Client: My target is a bacterial N-acetyltransferase domain-containing protein, with this sequence: MMNTVLLDKDKHDRNRFNCGTEALNNYLKVMASQQAKKDNTRTFVLEDDNNSAYIIGFYTLTMTPIDLKALPDKLQKKHQSSTSGGLIARLAVDDRYKGKGFGEWLLIDALRKLLAASDSVAFPVVIVDAKDGAKHFYERYGFQAFQDAENKLFITIADIRASLG

The starting design is an 89-residue minibinder: MSRSEIFSELAKLFDATEEKSKGINDADEFAKFVAGNYRKALKIIKDNAADPGEAEMLEEMVALQYYRLFMLARARGLKVMPFWEAVRQ

Structure prediction before any mutation:
């Protein structure tokens, strides 16, 4: 069964990873372990079945402030006391592994992790920053745009829970 | 069928479902059609997934997709029953 694991700088070959986006490549290479050590983010990798040092893809989780005014009106009232959402800050697949469903796998795994985390530390939404034409990818899985930010999308924890059930 | 082929088949079914569902203005007809195609997606997964972990991931993926169609229908004013109620029928 395919499972993600925390990025381990002593096991995983970060220099080999190339998703075609240099900012994402460099984050994995030089920033992800530092940010995890500082408890700012958590980065999870999907390992290659034949060589666990090889990274098929990764995502990075953290928390971000909610702009409550940017949510639909019904959700603003429902969540008026909330200040933070879960953030899938980064999600990338190595070019060698693209076209095989791994992006979808990583998204579902990230949502499951954030749903599980929400059982202990409450937050009402999961947020992504959908860059470079990724908006359609996230919208297929229930994400919708904030009212005032075209490239920031969210899905409620309630909808994640209802969808999995 | 390879994982890539499973995704392609599921995408074809979902895209066709989404397009046709936009033209359904009866709530019960909508629910029957979309939930019916969700069950077809589940059958594709059952028949083709390589192992239980792959099946679970694919099922979660299509659940999110088909649930979204119910949300969009409600947003346009259709008074459709809850998604999981429709699926049980």
């Amino acid at each position: 069964m395919m499972n993600t694991v925390l990025l381990d700088k002593d096991k995983h070959d970060r220099n080999r990873f190339n998703c075609g986006t240099e900012a994402l490549n460099n984050y994995l290479k030089v920033m992800a372990s530092q940010q995890a050590k500082k408890d700012n983010t958590r980065t999870f990798v999907l390992e290659d079945d034949n060589n666990s040092a090889y990274i098929i893809g990764f995502y990075t989780l953290t928390m971000t402030p909610i702009d409550l005014k940017a949510l639909p009106d019904k959700l603003q009232k429902k969540h008026q006391s909330s200040t933070s959402g879960g953030l899938i800050a980064r999600l990338a697949v190595d070019d060698r592994y693209k076209g095989k469903g791994f992006g979808e796998w990583l998204l579902i795994d990230a949502l499951r992790k954030l749903l599980a985390a929400s059982d202990s530390v409450a937050f009402p939404v999961v947020i992504v920053d959908a860059k470079d034409g990724a908006k359609h990818f996230y919208e297929r899985y229930g994400f919708q745009a904030f009212q005032d930010a075209e490239n920031k999308l969210f899905i409620t924890i309630a909808d994640i829970r209802a969808s999995l059930g | 069928m390879s994982r890539s082929e499973i995704f392609s088949e599921l995408a074809k079914l979902f895209d066709a479902t989404e397009e046709k569902s936009k033209g359904i203005n009866d709530a019960d007809e909508f629910a029957k059609f979309v939930a019916g195609n969700y069950r077809k997606a589940l059958k594709i997964i059952k028949d083709n997934a390589a192992d239980p972990g792959e099946a679970e991931m694919l099922e979660e993926m299509v659940a999110l997709q088909y649930y979204r169609l119910f949300m969009l229908a409600r947003a346009r004013g259709l008074k459709v029953m809850p998604f999981w109620e429709a699926v049980r029928q």

How does it sit on the target?

Consultant: The predictions cannot place it reliably, so its contacts are unknown. All structures and binding changes here are computed, with no measurement to confirm them. Each round mutates the baseline, meaning the best binder so far, and is compared with it.

Client: The first round is F7N. What happens?

Consultant: F7 is in the binder's first helix, with no known partners. The mutation is predicted to weaken binding, so F7 stays. The variant has no dependable placement either, leaving no contacts to explain the cost of trading an aromatic ring for a small amide.

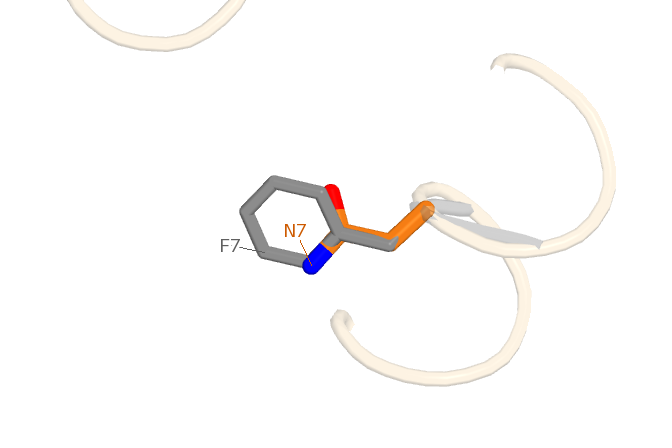
F7N, with the old binder laid onto the new pose, the old side chain gray and the new orange; target residues, blue in close-ups, are too distant to draw. The close-ups each come from a single predicted structure, whose polar contacts are dashed; the text follows the consensus of the predictions, so the two can differ.

Client: What about E54V with A63Y?

Consultant: These remove a charge and add a bulky ring in binder helix 3, where contacts are also unknown. Weaker binding is predicted, and neither is kept. The placement remains uncertain, and I cannot say which mutation is responsible.

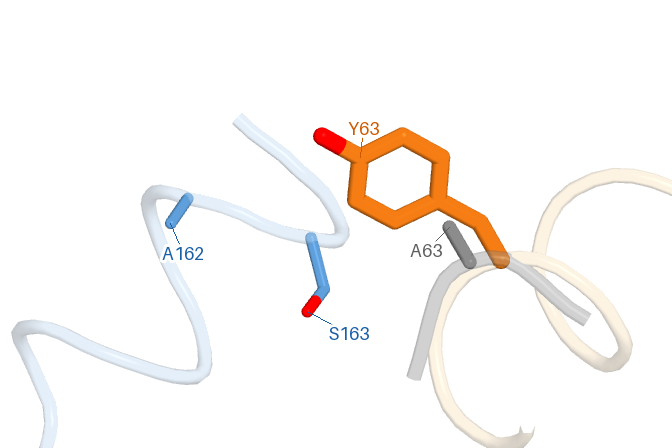
A63Y, with target residues A162 and S163.

Client: And Q65E, in the same helix?

Consultant: That turns a neutral amide with no assignable partners into an acid of similar shape. It is predicted to weaken binding, so Q65 remains. The charge may be unwelcome, but there is still no reliable complex to show why.

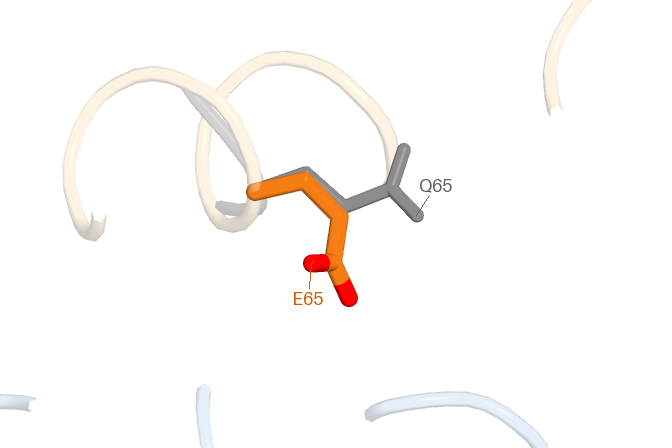
Q65E, with the old binder laid onto the new pose and no target residue near enough to draw.

Client: What does W84Q do?

Consultant: It replaces a large aromatic residue in binder helix 4, whose contacts are unknown, with a flexible polar one. This is predicted to strengthen binding greatly, and it becomes the baseline. The binder now has a defined position, with Q84 hydrogen bonding to the backbone of target S163 and resting against G165. A slim amide probably suits the exposed backbone at the end of the target chain better than tryptophan does.

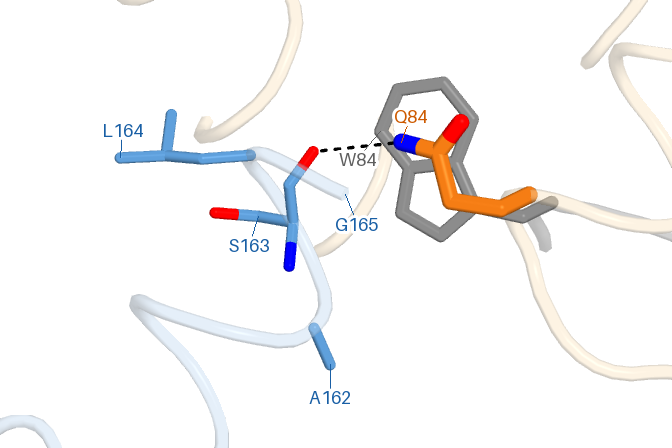
W84Q, with target residues A162, S163, L164 and G165.

Client: How about D15I together with Q84R?

Consultant: D15, in binder helix 1, forms a salt bridge with target R140, while Q84 meets target S163 and G165. The pair is predicted to weaken binding and is dropped. I15 finds no lasting partner, and R84 keeps the backbone hydrogen bond but loses G165. Either the missing salt bridge or the reduced packing could account for that.

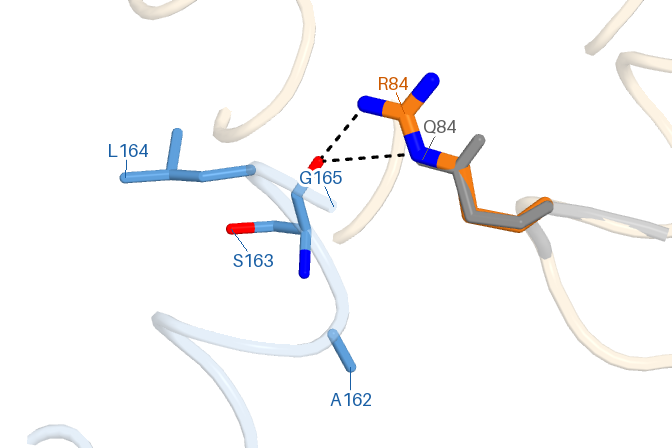
Q84R, with target residues A162, S163, L164 and G165.

Client: What about the neighboring position, F83Y?

Consultant: F83 only grazes target A162 and S163. Adding the hydroxyl is predicted to weaken binding, so phenylalanine stays. Y83 makes equally faint contact, but binder Q84 moves its hydrogen bond from the backbone of S163 to that of A162 and leaves G165. That disturbance may outweigh the new contacts of binder R3 with target F102 and binder L64 with target L164.

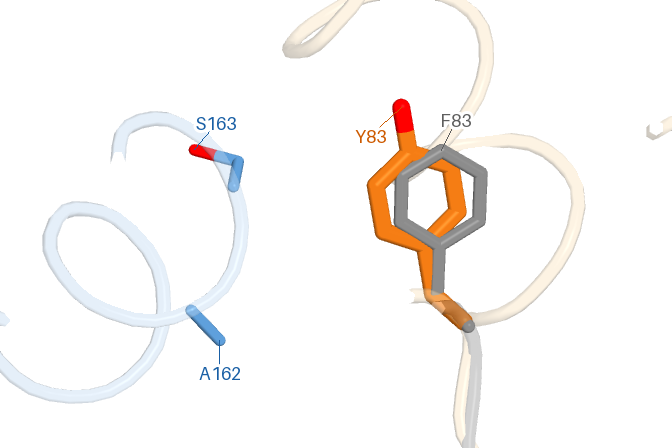
F83Y, with target residues A162 and S163.

Client: And Y67F combined with Q84V?

Consultant: Y67, in binder helix 3, hydrogen bonds to target D159 and lies against D159, A162 and S163. Q84 holds the target's S163 backbone and touches G165. These mutations are predicted to weaken binding sharply, and the baseline stands. The binder can no longer be placed reliably. Both side chains lose their hydrogen-bonding groups, which suggests those bonds help to anchor it, though their shares cannot be separated.

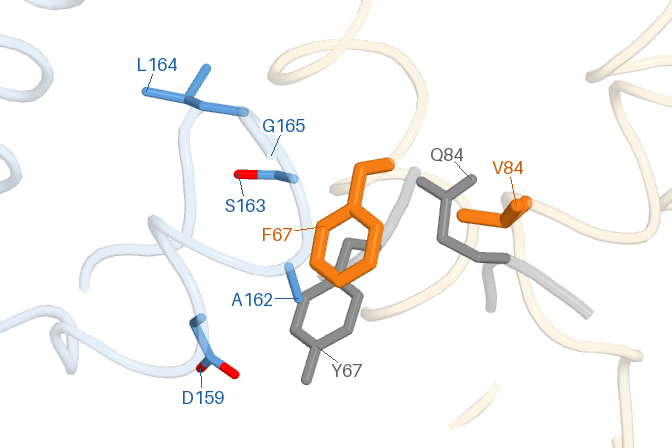
Y67F and Q84V, with target residues D159, A162, S163, L164 and G165.

Client: What comes of G53H with E60V?

Consultant: Both are in binder helix 3. G53 just brushes target W105, while E60 lies against target I108 and L164 and forms a salt bridge with R112. Together they are predicted to strengthen binding by a large margin, and both are carried forward.

H53 reaches the start of the target chain, touching M1 and hydrogen bonding to N3 and the backbone of M2. V60 gives up the salt bridge but nestles against I108, R112 and L164. Binder R3, A63 and L64 also gain contacts with target W105, S163 and I160, respectively. Histidine's reach, valine's fit to a largely nonpolar patch, or both may be responsible.

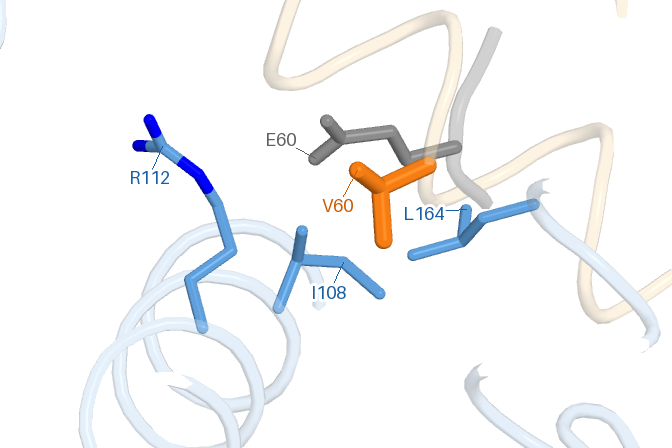
E60V, with target residues I108, R112 and L164.

Client: How does Q84I fare?

Consultant: In this baseline, Q84 bonds to the backbone of target S163 and touches L164 and G165. Isoleucine is predicted to weaken binding and is not adopted. It retains only the G165 contact. Its side chain cannot hydrogen bond, so this single change supports the idea that glutamine's polar tip matters.

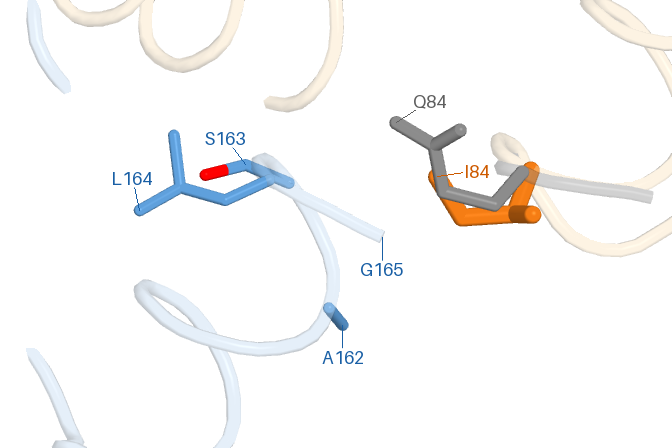
Q84I, with target residues A162, S163, L164 and G165.

Client: What about Y67K and R68G?

Consultant: Y67 bonds to target D159 and lies along A162 and S163. Beside it, binder R68 hydrogen bonds to the backbone of target E139 and contacts E139, R140 and G142. Much weaker binding is predicted, so both original residues stay.

K67 forms a salt bridge with D159 but loses the ring's packing, and G68 hardly reaches G142. Binder V60 and L64 pick up target S163, but L64 leaves target I160, and binder F83 and Q84 lose their links to S163. One new charge pair apparently cannot repay those losses, and glycine may also loosen the helix.

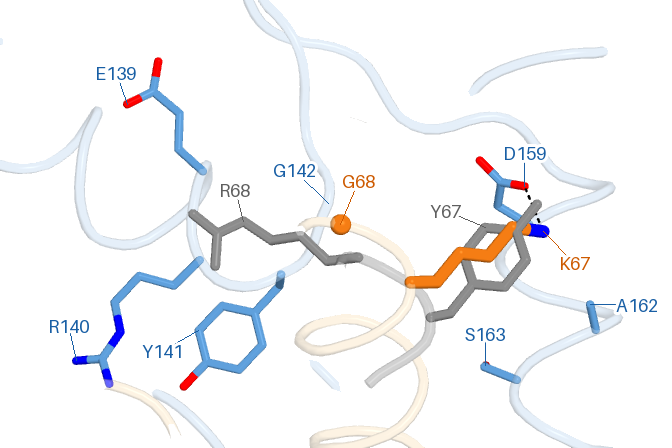
R68G and Y67K, with target residues E139, R140, Y141, G142, D159, A162 and S163.

Client: And M57I paired with F83Y?

Consultant: M57, in binder helix 3, sits among target W105, I108, D109 and R112, and F83 now rests on target S163. The combination is predicted to weaken binding and is set aside. Both new residues keep the same partners, and binder Q84 adds a bond to the backbone of target A162, so the contacts do not explain the result. F83Y is unfavorable alone in an earlier baseline, which leaves the role of M57I uncertain.

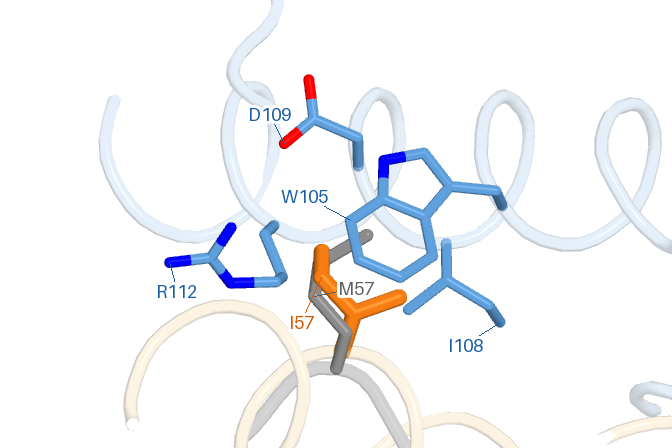
M57I, with target residues W105, I108, D109 and R112.

Client: What do R3K and F7Y do in binder helix 1?

Consultant: R3 touches target M2, F102 and W105, and F7 touches target E104. Predicted binding is essentially unchanged, so the baseline is retained. K3 keeps M2 and F102, loses W105 and bonds to the backbone of target K100. Y7 shifts to target G101, and binder E56 gains contact with target R112. These conservative swaps seem to trade contacts of similar value.

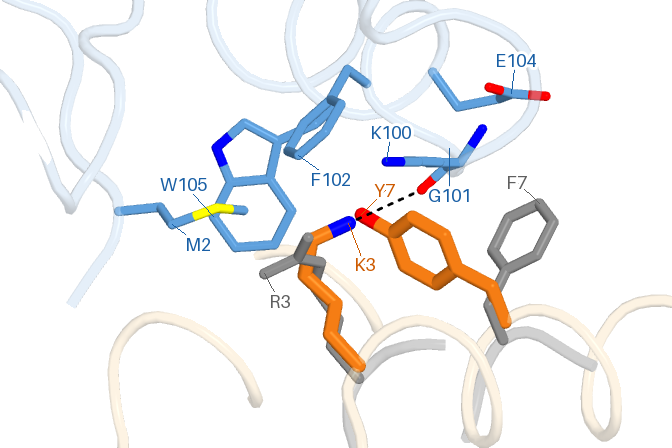
R3K and F7Y, with target residues M2, K100, G101, F102, E104 and W105.

Client: How about E54I with M61I?

Consultant: In binder helix 3, E54 leans on target W105, and M61 on target I108 and Y141. This pair is predicted to weaken binding severely, and neither is kept. I54 still meets W105, as binder L58 now does, but I61 loses Y141. Binder L64 also loses target Y141 and I160, and binder A63 loses target S163. Branched isoleucine may lack the reach of methionine at 61, though E54I could contribute too.

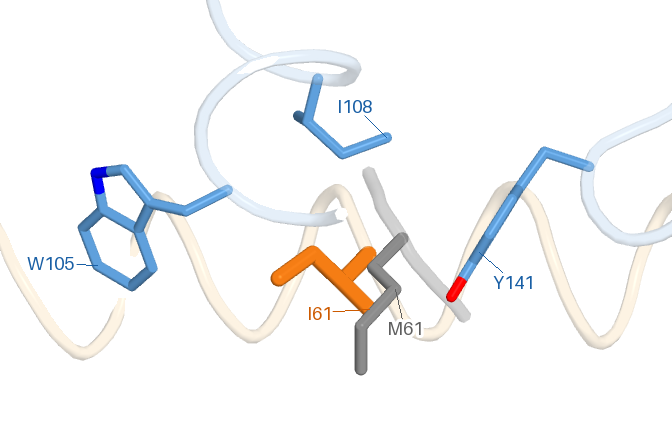
M61I, with target residues W105, I108 and Y141.

Client: What happens with R3Y and A11K?

Consultant: R3 contacts target M2, F102 and W105, whereas A11, further along binder helix 1, has no consistent partner. The mutations are predicted to strengthen binding, and both join the baseline.

Y3 keeps those partners and adds packing and a backbone hydrogen bond with target G101, while K11 makes no steady contact. Binder S4 bonds to the backbone of target K100, and binder E56 and M61 gain target R112 and E104, respectively, although binder H53 loses its hydrogen bonds. A ring beside the target's aromatic residues is a plausible cause, but an indirect effect of K11 cannot be excluded.

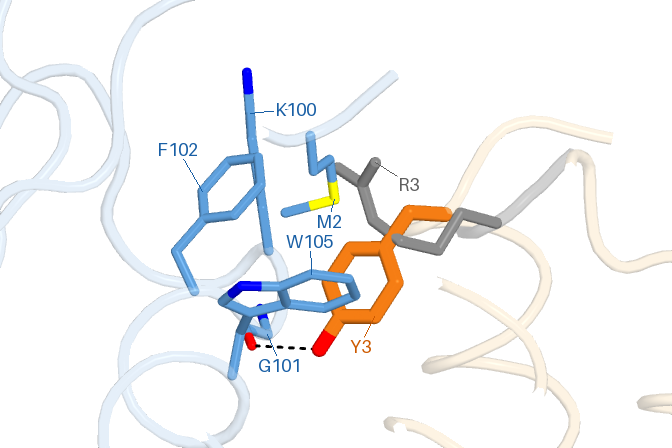
R3Y, with target residues M2, K100, G101, F102 and W105.

Client: And P82G?

Consultant: P82 lies in a binder loop, with no lasting hold on the target. Binding is predicted to stay about level, so proline remains. G82 has no regular partner either, and the added flexibility seems to matter little here.

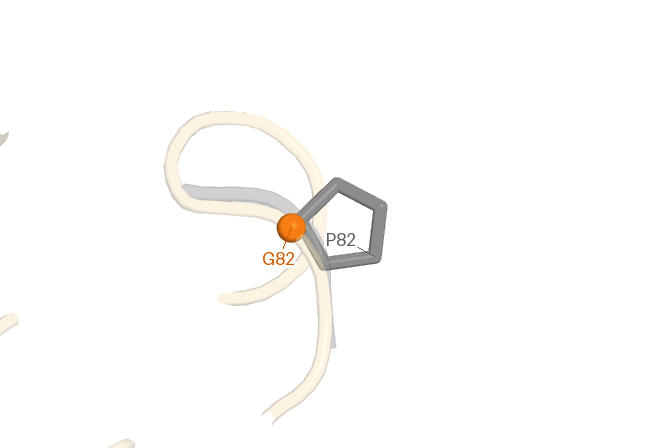
P82G, with no target residue near enough to draw.

Client: Which design ranks highest overall?

Consultant: The one carrying R3Y, A11K, G53H, E60V and W84Q. It has a confidently modelled interface and is predicted to bind far more strongly than the start. Its sequence is: MSYSEIFSELKKLFDATEEKSKGINDADEFAKFVAGNYRKALKIIKDNAADPHEAEMLEVMVALQYYRLFMLARARGLKVMPFQEAVRQ

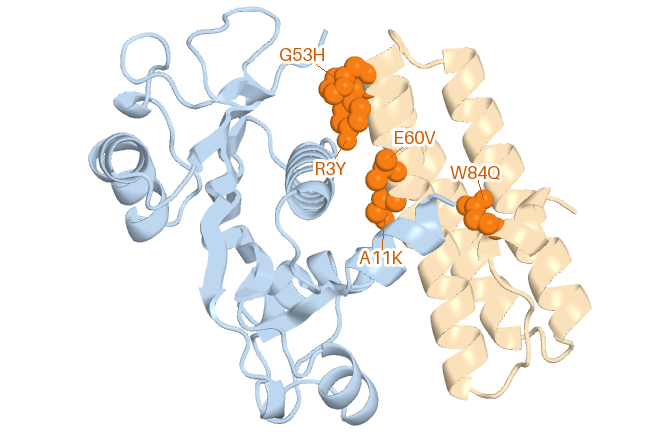
The whole final complex, with the target pale blue, the binder pale orange and side chains that differ from the start as orange spheres.

Client: So what does this target want from a binder?

Consultant: The predictions favor a nonpolar center on binder helix 3, where M57, V60, M61 and L64 cover target W105, I108, Y141, I160 and L164. Around it, they favor side chains that combine packing with polar bonds: tyrosine at 67 for target D159, arginine at 68 for the backbone of target E139, and glutamate at 56 for target R112. Near the start of the target chain and its W105, the preferred design has tyrosine at 3 and histidine at 53, though each arrives with another mutation.

Glutamine at 84, bonding to the backbone of target S163, has the clearest individual support. Single changes argue against tryptophan or isoleucine there and tyrosine at 83, and, without structural explanation, against asparagine at 7 and glutamate at 65. The largest predicted losses come from pairs: removing the hydrogen-bonding groups at 67 and 84, putting lysine and glycine at 67 and 68, or placing isoleucine at both 54 and 61.